The binder covers a patch of short helices and loops on a DUF4019 domain-containing protein from an unclassified Moraxella. This surface mixes aliphatic and aromatic side chains with polar ones, including several glutamines and a histidine. The binder is a 74-residue minibinder with three helices.

Target sequence, possibly one domain of the full protein: MSKLKMLVVLGCILACQSSFAKSEILLQPSNEQRQAVKSAFMSSDNAQIRTAINEARHNIETLAINASCSMGYYIQGIASIRSPNVQAQVNLWSPTNGMQYITHDKCLNVVRIGNWSMPTKNALNFNIIYESAQSGENKSTHIEMIKQDGQWLVLSHL

Starting binder: SKKEDIEYVYESFQELGRRMHDIFLRYRANGKKLSPEDAAEHKAIDAVMRRAADLIEAGAPPEEVRAVLEAALN

The predicted pose of the binder on its target:
């Protein structure tokens, strides 16, 4: 086999591993899940908070979608929105931690994203309510985000 | 089977997550300080979980992820 064919095969393997590989362990969100997350946002009467929500919306959606589909210890797929100030991965753990009556074969429902507050102009705090699609068991998780270099990043999801 | 391996991985994540949560609760209760024992356990669990997570993200088969977790839990 020529060295050129070897390089092409290696390139395909690397691409499959780095960009397209799908894990049977990591659940994939459906279009319905993605739309449900977009519809779960609660409004705020505070104009400053509404501005922050709008700026952070994409990153909050990414967080909720990936967390709802992360069965286990901590949230997968949020490296691009994670603050470098996160001290330990345990501060970003899956909402399934501590849920008793769940299965691992279906993403959690995202019921509501709200309870907004801003301790500072660069800090946005809120809750996400997750629900087991099978049992109806729910969990309210507290999120802290900080604005760093013009981007809202996740500091805590507990 | 594949389903059994996935379930083992999920249960292992839950167990390691509970241990880390207990460490976090002690950390918070003790003025945000870890004992040397908790710091060592935290580091060991985090390393195993990072390796397992890297394998999952790379699309490794469930039995390979299970093997990493079995070695760490036994």
């Amino acid at each position: 086999m020529s060295k050129l064919k070897m390089l092409v095969v290696l390139g395909c393997i690397l691409a499959c591993q780095s960009s397209f590989a799908k894990s049977e362990i990591l659940l994939q969100p459906s279009n319905e899940q993605r739309q449900a997350v977009k519809s779960a946002f609660m409004s705020s009467d505070n104009a400053q908070i509404r501005t922050a929500i709008n700026e952070a919306r994409h990153n909050i959606e990414t967080l909720a979608i990936n967390a709802s589909c992360s069965m286990g210890y901590y949230i997968q797929g949020i490296a691009s929105i994670r603050s470098p100030n996160v001290q330990a991965q345990v501060n970003l753990w899956s909402p399934t931690n501590g849920m008793q009556y769940i299965t691992h074969d279906k993403c959690l429902n995202v019921v509501r994203i709200g309870n907004w507050s801003m301790p500072t102009k660069n800090a946005l705090n809120f809750n996400i309510i997750y629900e087991s699609a099978q049992s109806g068991e729910n969990k309210s998780t507290h999120i802290e985000m900080i604005k760093q270099d013009g981007q809202w990043l996740v500091l805590s999801h507990l | 089977s594949k389903k059994e391996d996935i379930e083992y991985v999920y249960e292992s994540f839950q167990e390691l997550g509970r241990r880390m949560h207990d460490i976090f609760l002690r950390y918070r209760a003790n003025g945000k300080k870890l004992s040397p024992e908790d710091a060592a356990e935290h580091k060991a669990i985090d390393a195993v979980m990072r390796r397992a997570a890297d394998l999952i993200e790379a699309g490794a088969p469930p039995e390979e992820v299970r093997a990493v977790l079995e070695a760490a839990l036994n």

All structures and outcomes here are computed rather than measured, with the effect of each edit inferred from how a structure prediction model rates the interface. Each round edits the incumbent, the best binder so far, and is compared with it. Edits carry forward only when the variant takes its place.

Round 1 makes K2->D and H21->Q in helix 1, and D46->E and A58->Q in helix 2. The starting binder has no reliable placement on the target, so none of its residues has assignable contacts. Predicted affinity decreases. The variant's placement is uncertain too, leaving no structural explanation.

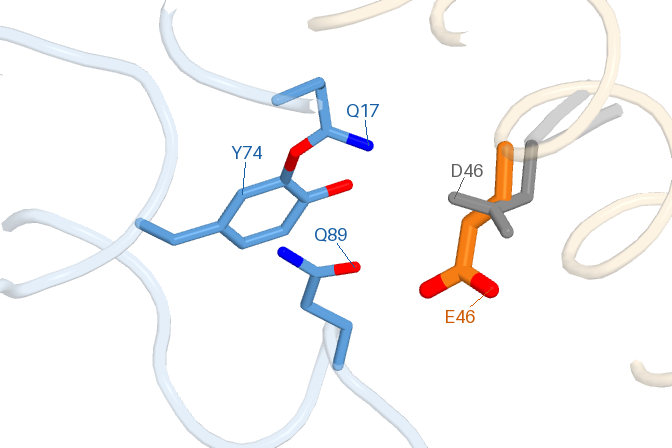
D46->E near target Q17, Y74 and Q89, with the old binder overlaid on the variant's pose, the old side chain in gray, the new one in orange and target residues in blue. Throughout, dashed lines are the polar contacts of just the one model drawn; the text counts only contacts that most of the models share.

Round 2 tries D46->M alone, exchanging a short acid in helix 2 for a flexible hydrophobic chain. Predicted affinity is lower. Removing this charge is not enough to settle the binder on a site.

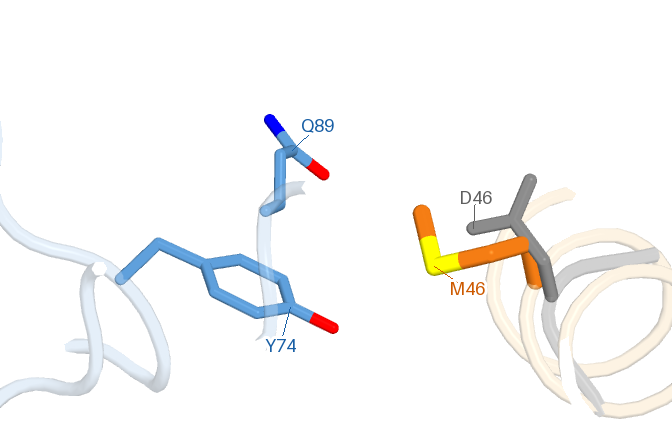
D46->M near target Y74 and Q89, with the old binder overlaid on the variant's pose.

Round 3 pairs F13->K in helix 1 with A53->N in helix 2, making two nonpolar positions polar. Predicted affinity falls, and there is again no dependable interface to interpret.

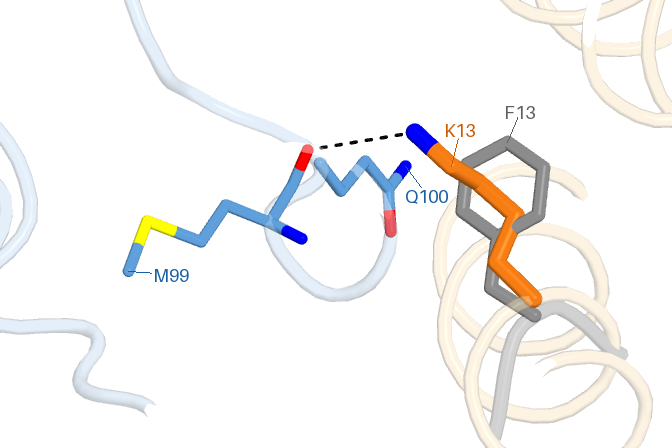
F13->K near target M99 and Q100, shown in the variant's pose.

Round 4 combines K2->D, F13->W, R50->W and E57->P. The result is a decrease in predicted affinity. The two tryptophans bring no defined docking. Proline could disturb helix 2, since it lacks a backbone amide hydrogen, but its effect is not isolated.

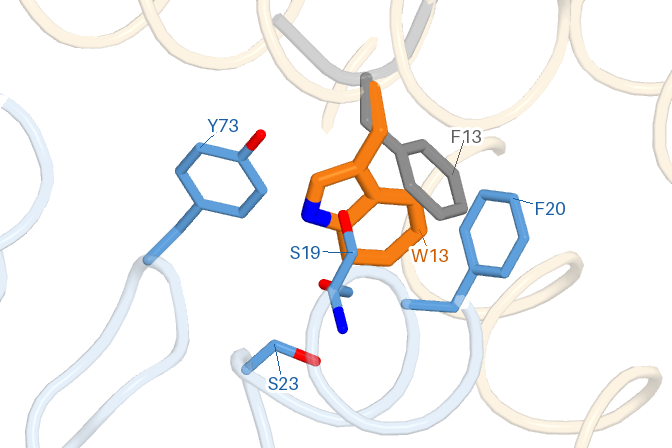
F13->W near target S19, F20, S23 and Y73, shown in the variant's pose.

Round 5 spreads I6->R, Y10->I, R50->N and P62->A across all three helices. Predicted affinity comes out lower. The complex remains unresolved, so no one edit can be blamed.

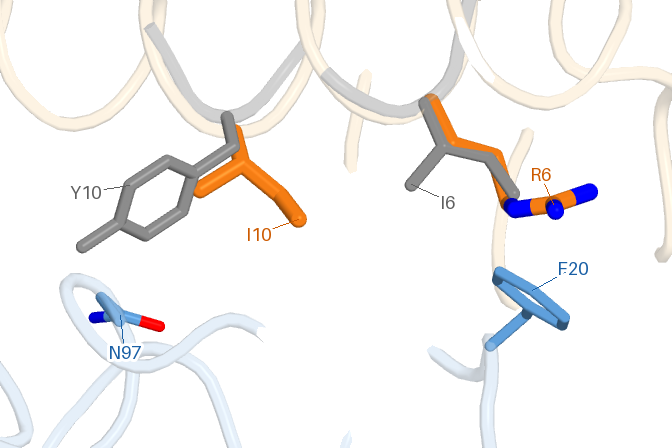
Y10->I and I6->R with target F20 and N97, shown in the variant's pose.

In round 6, helix 2 takes M49->F, E57->I and A58->Q, while helix 3 takes P62->E. Predicted affinity decreases, with no trustworthy contacts to say why.

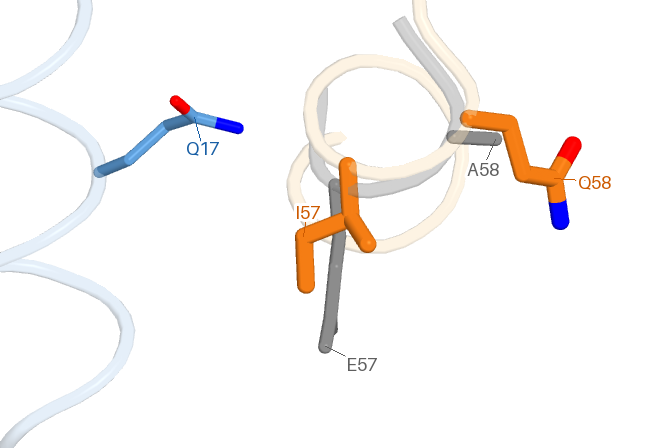
E57->I and A58->Q with target Q17, shown in the variant's pose.

Round 7 introduces hydrophobic side chains through K2->V, A53->F, E57->I and P62->M. Predicted affinity falls. The binder still finds no definite site, which suggests that extra nonpolar surface at these positions is not sufficient.

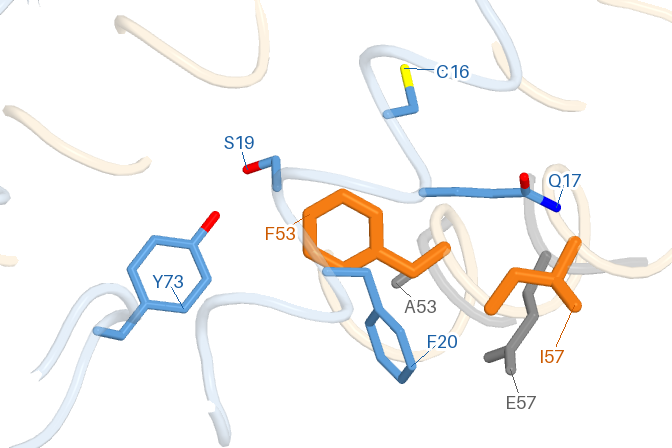
A53->F and E57->I with target C16, Q17, S19, F20 and Y73, shown in the variant's pose.

Round 8 rearranges the aromatics of helix 1 with Q14->W, F24->K and Y27->F, and adds A53->L. Predicted affinity is lower and the placement stays ambiguous. The starting binder remains the incumbent.

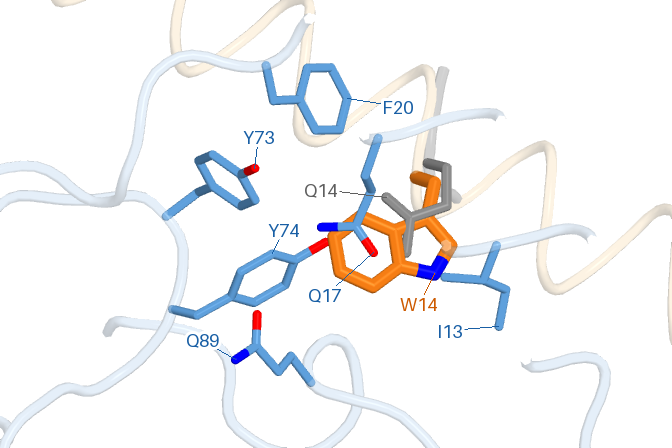
Q14->W near target I13, Q17, F20, Y73, Y74 and Q89, shown in the variant's pose.

Round 9 makes E11->R, F13->K and Q14->H in helix 1, along with A53->N in helix 2. Predicted affinity rises sharply, and all four edits carry forward.

An interface can now be read. Binder H14 hydrogen bonds to the backbone of target T96 and M99 and also to target H104, while resting against target T96, I102 and H104. Histidine suits such a site because its flat ring can both donate and accept hydrogen bonds. Binder R11 also lies against target H104, and binder K13 runs along target M71 and G72. Binder N53 meets target Y74 and hydrogen bonds to target Q76. Since F13->K and A53->N lower predicted affinity in round 3, the gain appears to require E11->R, Q14->H or both, perhaps in cooperation with that pair.

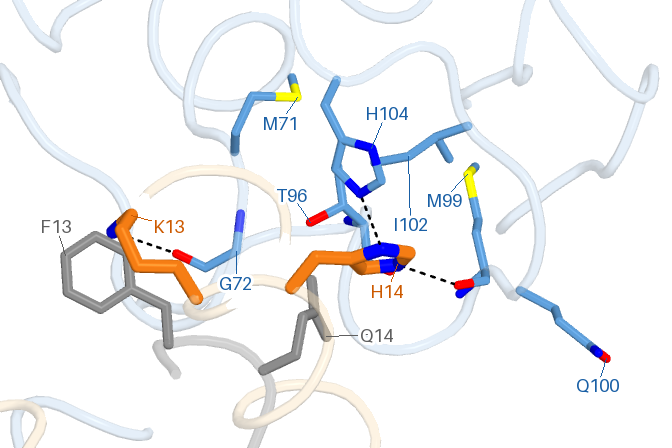
Q14->H and F13->K with target M71, G72, T96, M99, Q100, I102 and H104.

Round 10 applies K2->P, V9->S, L16->D and G59->A. In the incumbent, binder K2 forms a salt bridge with target E24, V9 touches target I25, L16 grazes target Y73, and loop residue G59 has no lasting target partner. Predicted affinity falls steeply, and the defined placement is lost. Plausible causes include the missing salt bridge, less nonpolar cover for target I25, and an acid replacing a leucine that may support the helical bundle. This round cannot separate them.

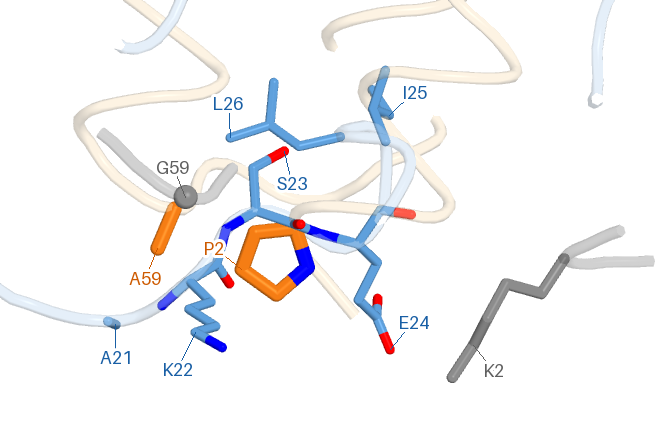
K2->P and G59->A with target A21 through L26, the variant overlaid on the incumbent's pose.

Round 11 makes the single reversion R11->E, where the arginine leans on target H104. Predicted affinity is far lower, and the binder no longer docks reliably. This isolates position 11: the other round 9 edits cannot hold the interface with glutamate there. Arginine's long chain and flat guanidinium group may suit the histidine ring, though the charge reversal could matter as much as the shape.

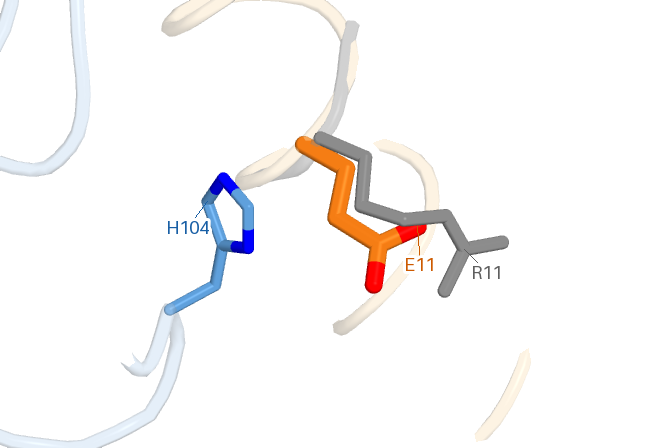
R11->E beside target H104, the variant overlaid on the incumbent's pose.

Round 12 tests L16->S and M49->F, both near target Y73, which binder L16 brushes and binder M49 presses against. There is a large decrease in predicted affinity. Binder F49 still reaches target Y73, but S16 has no persistent contact and the binder sits differently. A rigid ring may fit less easily than methionine, or serine may leave the bundle underpacked.

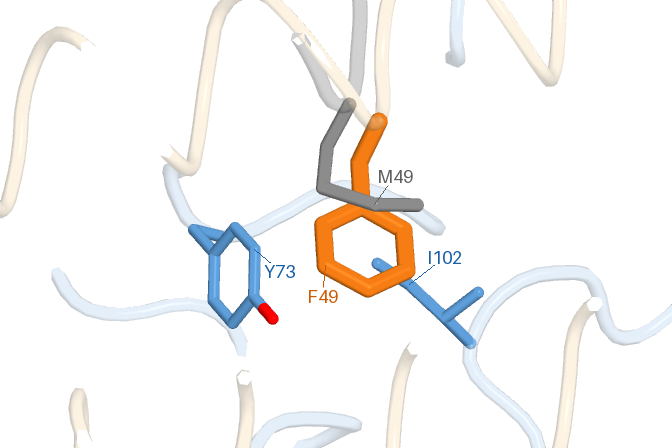
M49->F with target Y73 and I102, the old binder overlaid on the variant's pose.

Round 13 pairs L16->I with M20->R. Binder L16 lies at the fringe of target Y73, while binder M20 nestles against target Y73 and W93. Predicted affinity falls a long way, and no clear docking remains. Burying a charge among these rings is a plausible cost, although the beta-branched isoleucine could also disturb helix packing.

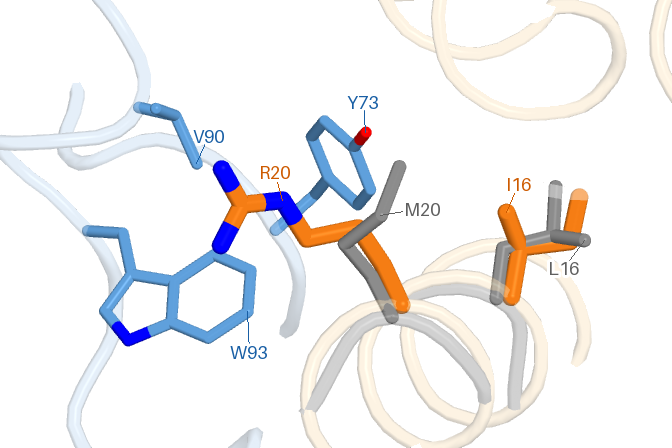
M20->R and L16->I with target Y73, V90 and W93, the variant overlaid on the incumbent's pose.

Round 14 brings G17->L and N53->I. Binder G17 only skims target Y73, W93 and N97, and binder N53 touches target Y74 and hydrogen bonds to target Q76. Predicted affinity decreases greatly, and the placement becomes uncertain. Leucine may crowd a spot where glycine lets the helix approach closely, and isoleucine cannot make the amide's hydrogen bond. Either could account for the loss.

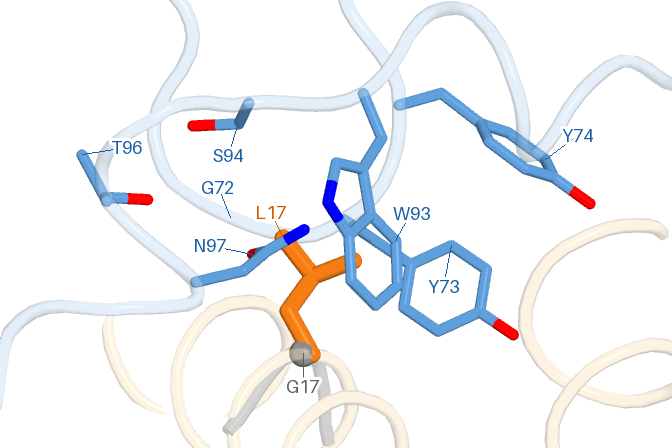
G17->L with target residues including Y73, W93 and N97, the variant overlaid on the incumbent's pose.

Round 15 makes Y10->H in helix 1 and E63->A in helix 3. Binder Y10 hydrogen bonds to the backbone of target I25 and touches target I25, L27, M71, H104 and D105, whereas binder E63 has no regular contact. Predicted affinity increases, and both edits join the incumbent.

Binder H10 keeps the bond to target I25, adds one to the backbone of target H104, and stays against target L27, M71 and H104. Binder A63 remains off the interface, and binder I6 loses touch with target E24. The smaller ring may fit better between the two target segments, but a contribution from E63->A cannot be excluded.

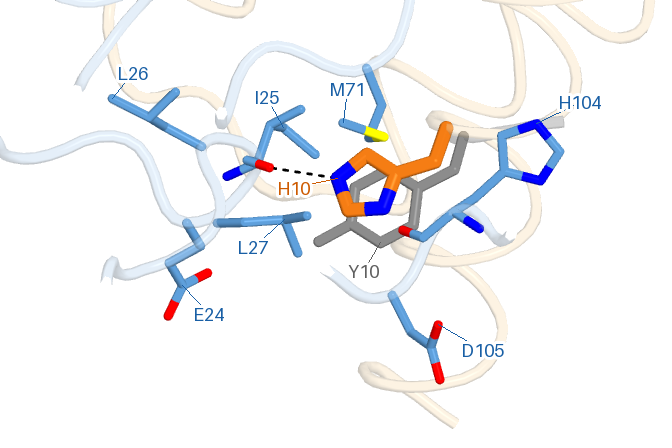
Y10->H with target E24, I25, L26, L27, M71, H104 and D105.

Round 16 tries D54->A, at a helix 2 position with no sustained target contact. Predicted affinity is essentially unchanged, so the incumbent stays. The alanine does not engage the target either, and a new contact between binder M49 and target Y74 brings no evident benefit.

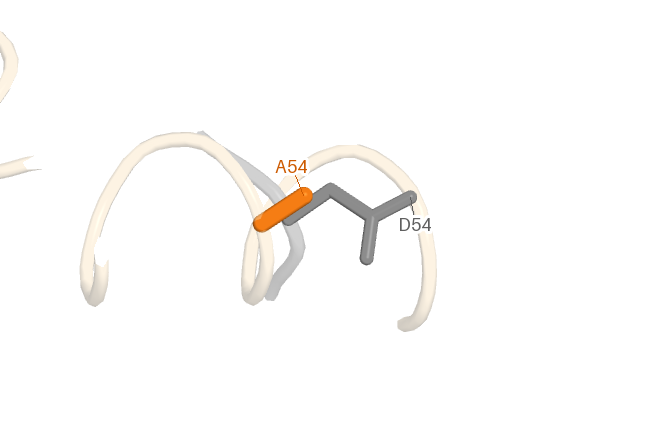
D54->A, with no target residue near enough to draw.

Round 17 reverses a charge in helix 1 with E15->K, where the glutamate has no consistent target partner. Predicted affinity is higher, and the edit is kept. The lysine has no such partner either, but contacts shift elsewhere. Binder I6 and H10 now rest on target I25, binder K13 leaves target G72 and hydrogen bonds to target Q76, and binder I45 parts from target Y73. The effect looks indirect, perhaps through longer-range electrostatics or a small shift of the helix.

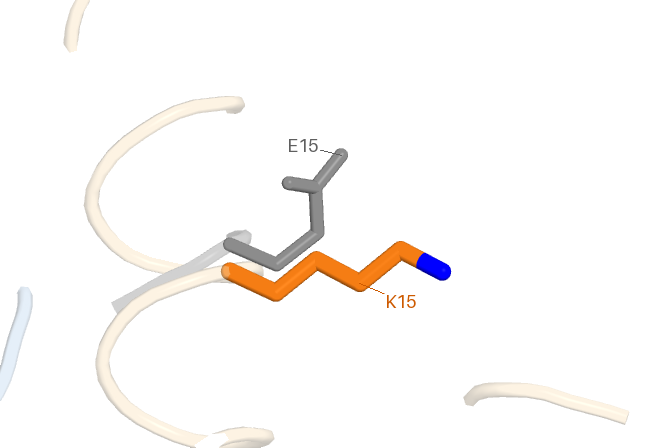
E15->K, with no target residue near enough to draw.

Round 18 combines H10->I and K13->L. Binder H10 hydrogen bonds to the backbone of target I25 amid target L27, M71 and H104, while binder K13 touches target M71 and bonds to target Q76. Predicted affinity is much lower.

Binder I10 now contacts target M71, I102 and H104, and binder L13 contacts target G72 and Y73, but neither side chain can hydrogen bond. Binder R11 and H14 both lose their hold on target H104. Helix 2 gains contacts, from D46 and M49 to target Y74 and from N53 to target Q76, yet these apparently cannot replace the polar network along helix 1.

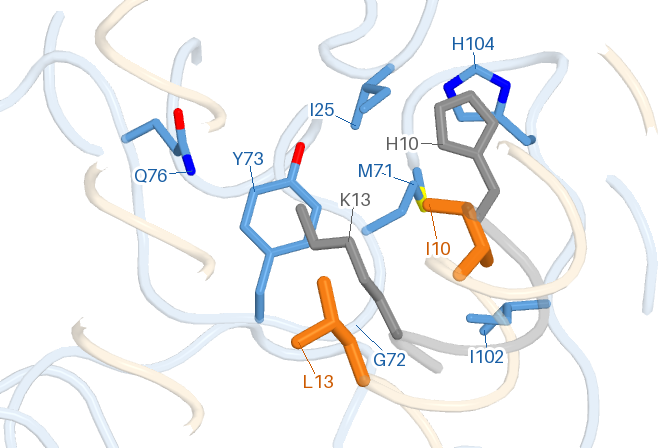
H10->I and K13->L with target I25, M71, G72, Y73, Q76, I102 and H104.

The best design overall is the round 17 variant, carrying Y10->H, E11->R, F13->K, Q14->H, E15->K, A53->N and E63->A. Its predicted affinity is far higher than the starting binder's, and its interface is modelled with confidence.

Final binder: SKKEDIEYVHRSKHKLGRRMHDIFLRYRANGKKLSPEDAAEHKAIDAVMRRANDLIEAGAPPAEVRAVLEAALN

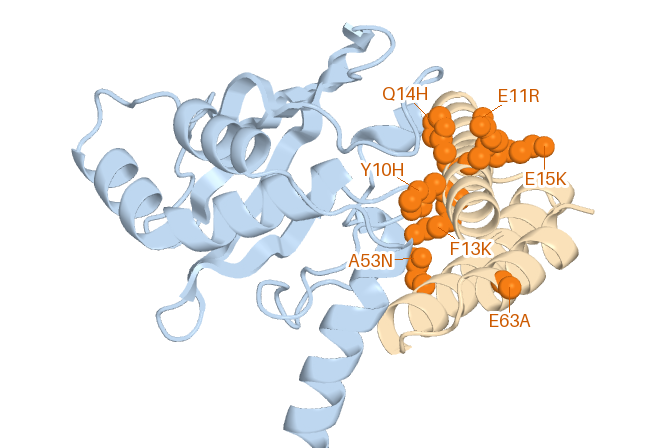
The whole final complex, with the target in pale blue, the binder in pale orange and the side chains that differ from the start as orange spheres.

Against this target, the predictions favor a first helix whose side chains both pack and hydrogen bond. Binder H10 and H14 reach target backbone groups and, with binder R11, gather around target H104. Binder K13 spans target M71 and Q76, and binder N53 ends up bonded to target Y74 and resting against Q76. Single edits support arginine over glutamate at binder position 11, and lysine over glutamate at position 15, just off the interface. The other preferences rest on grouped edits or modelled contacts.

Around that polar center, the favored design covers target Y73 and W93 with flexible methionines, M20 touching both and M49 touching Y73, while binder D46 hydrogen bonds to that tyrosine. Nonpolar binder I6, V9, I56, P62 and V65 enclose target I25. At the edges, binder K2 pairs with target E24, binder R18 and H21 meet the stretch around target N97, and binder R50 lies against target Q89.

The predictions disfavor glutamate at binder position 11, methionine at 46, and aliphatic replacements at 10 and 13 together. Less certainly, they argue against replacing binder L16, adding bulk at 17, placing a charge at 20 or a ring at 49, and putting a large hydrophobic side chain at 53.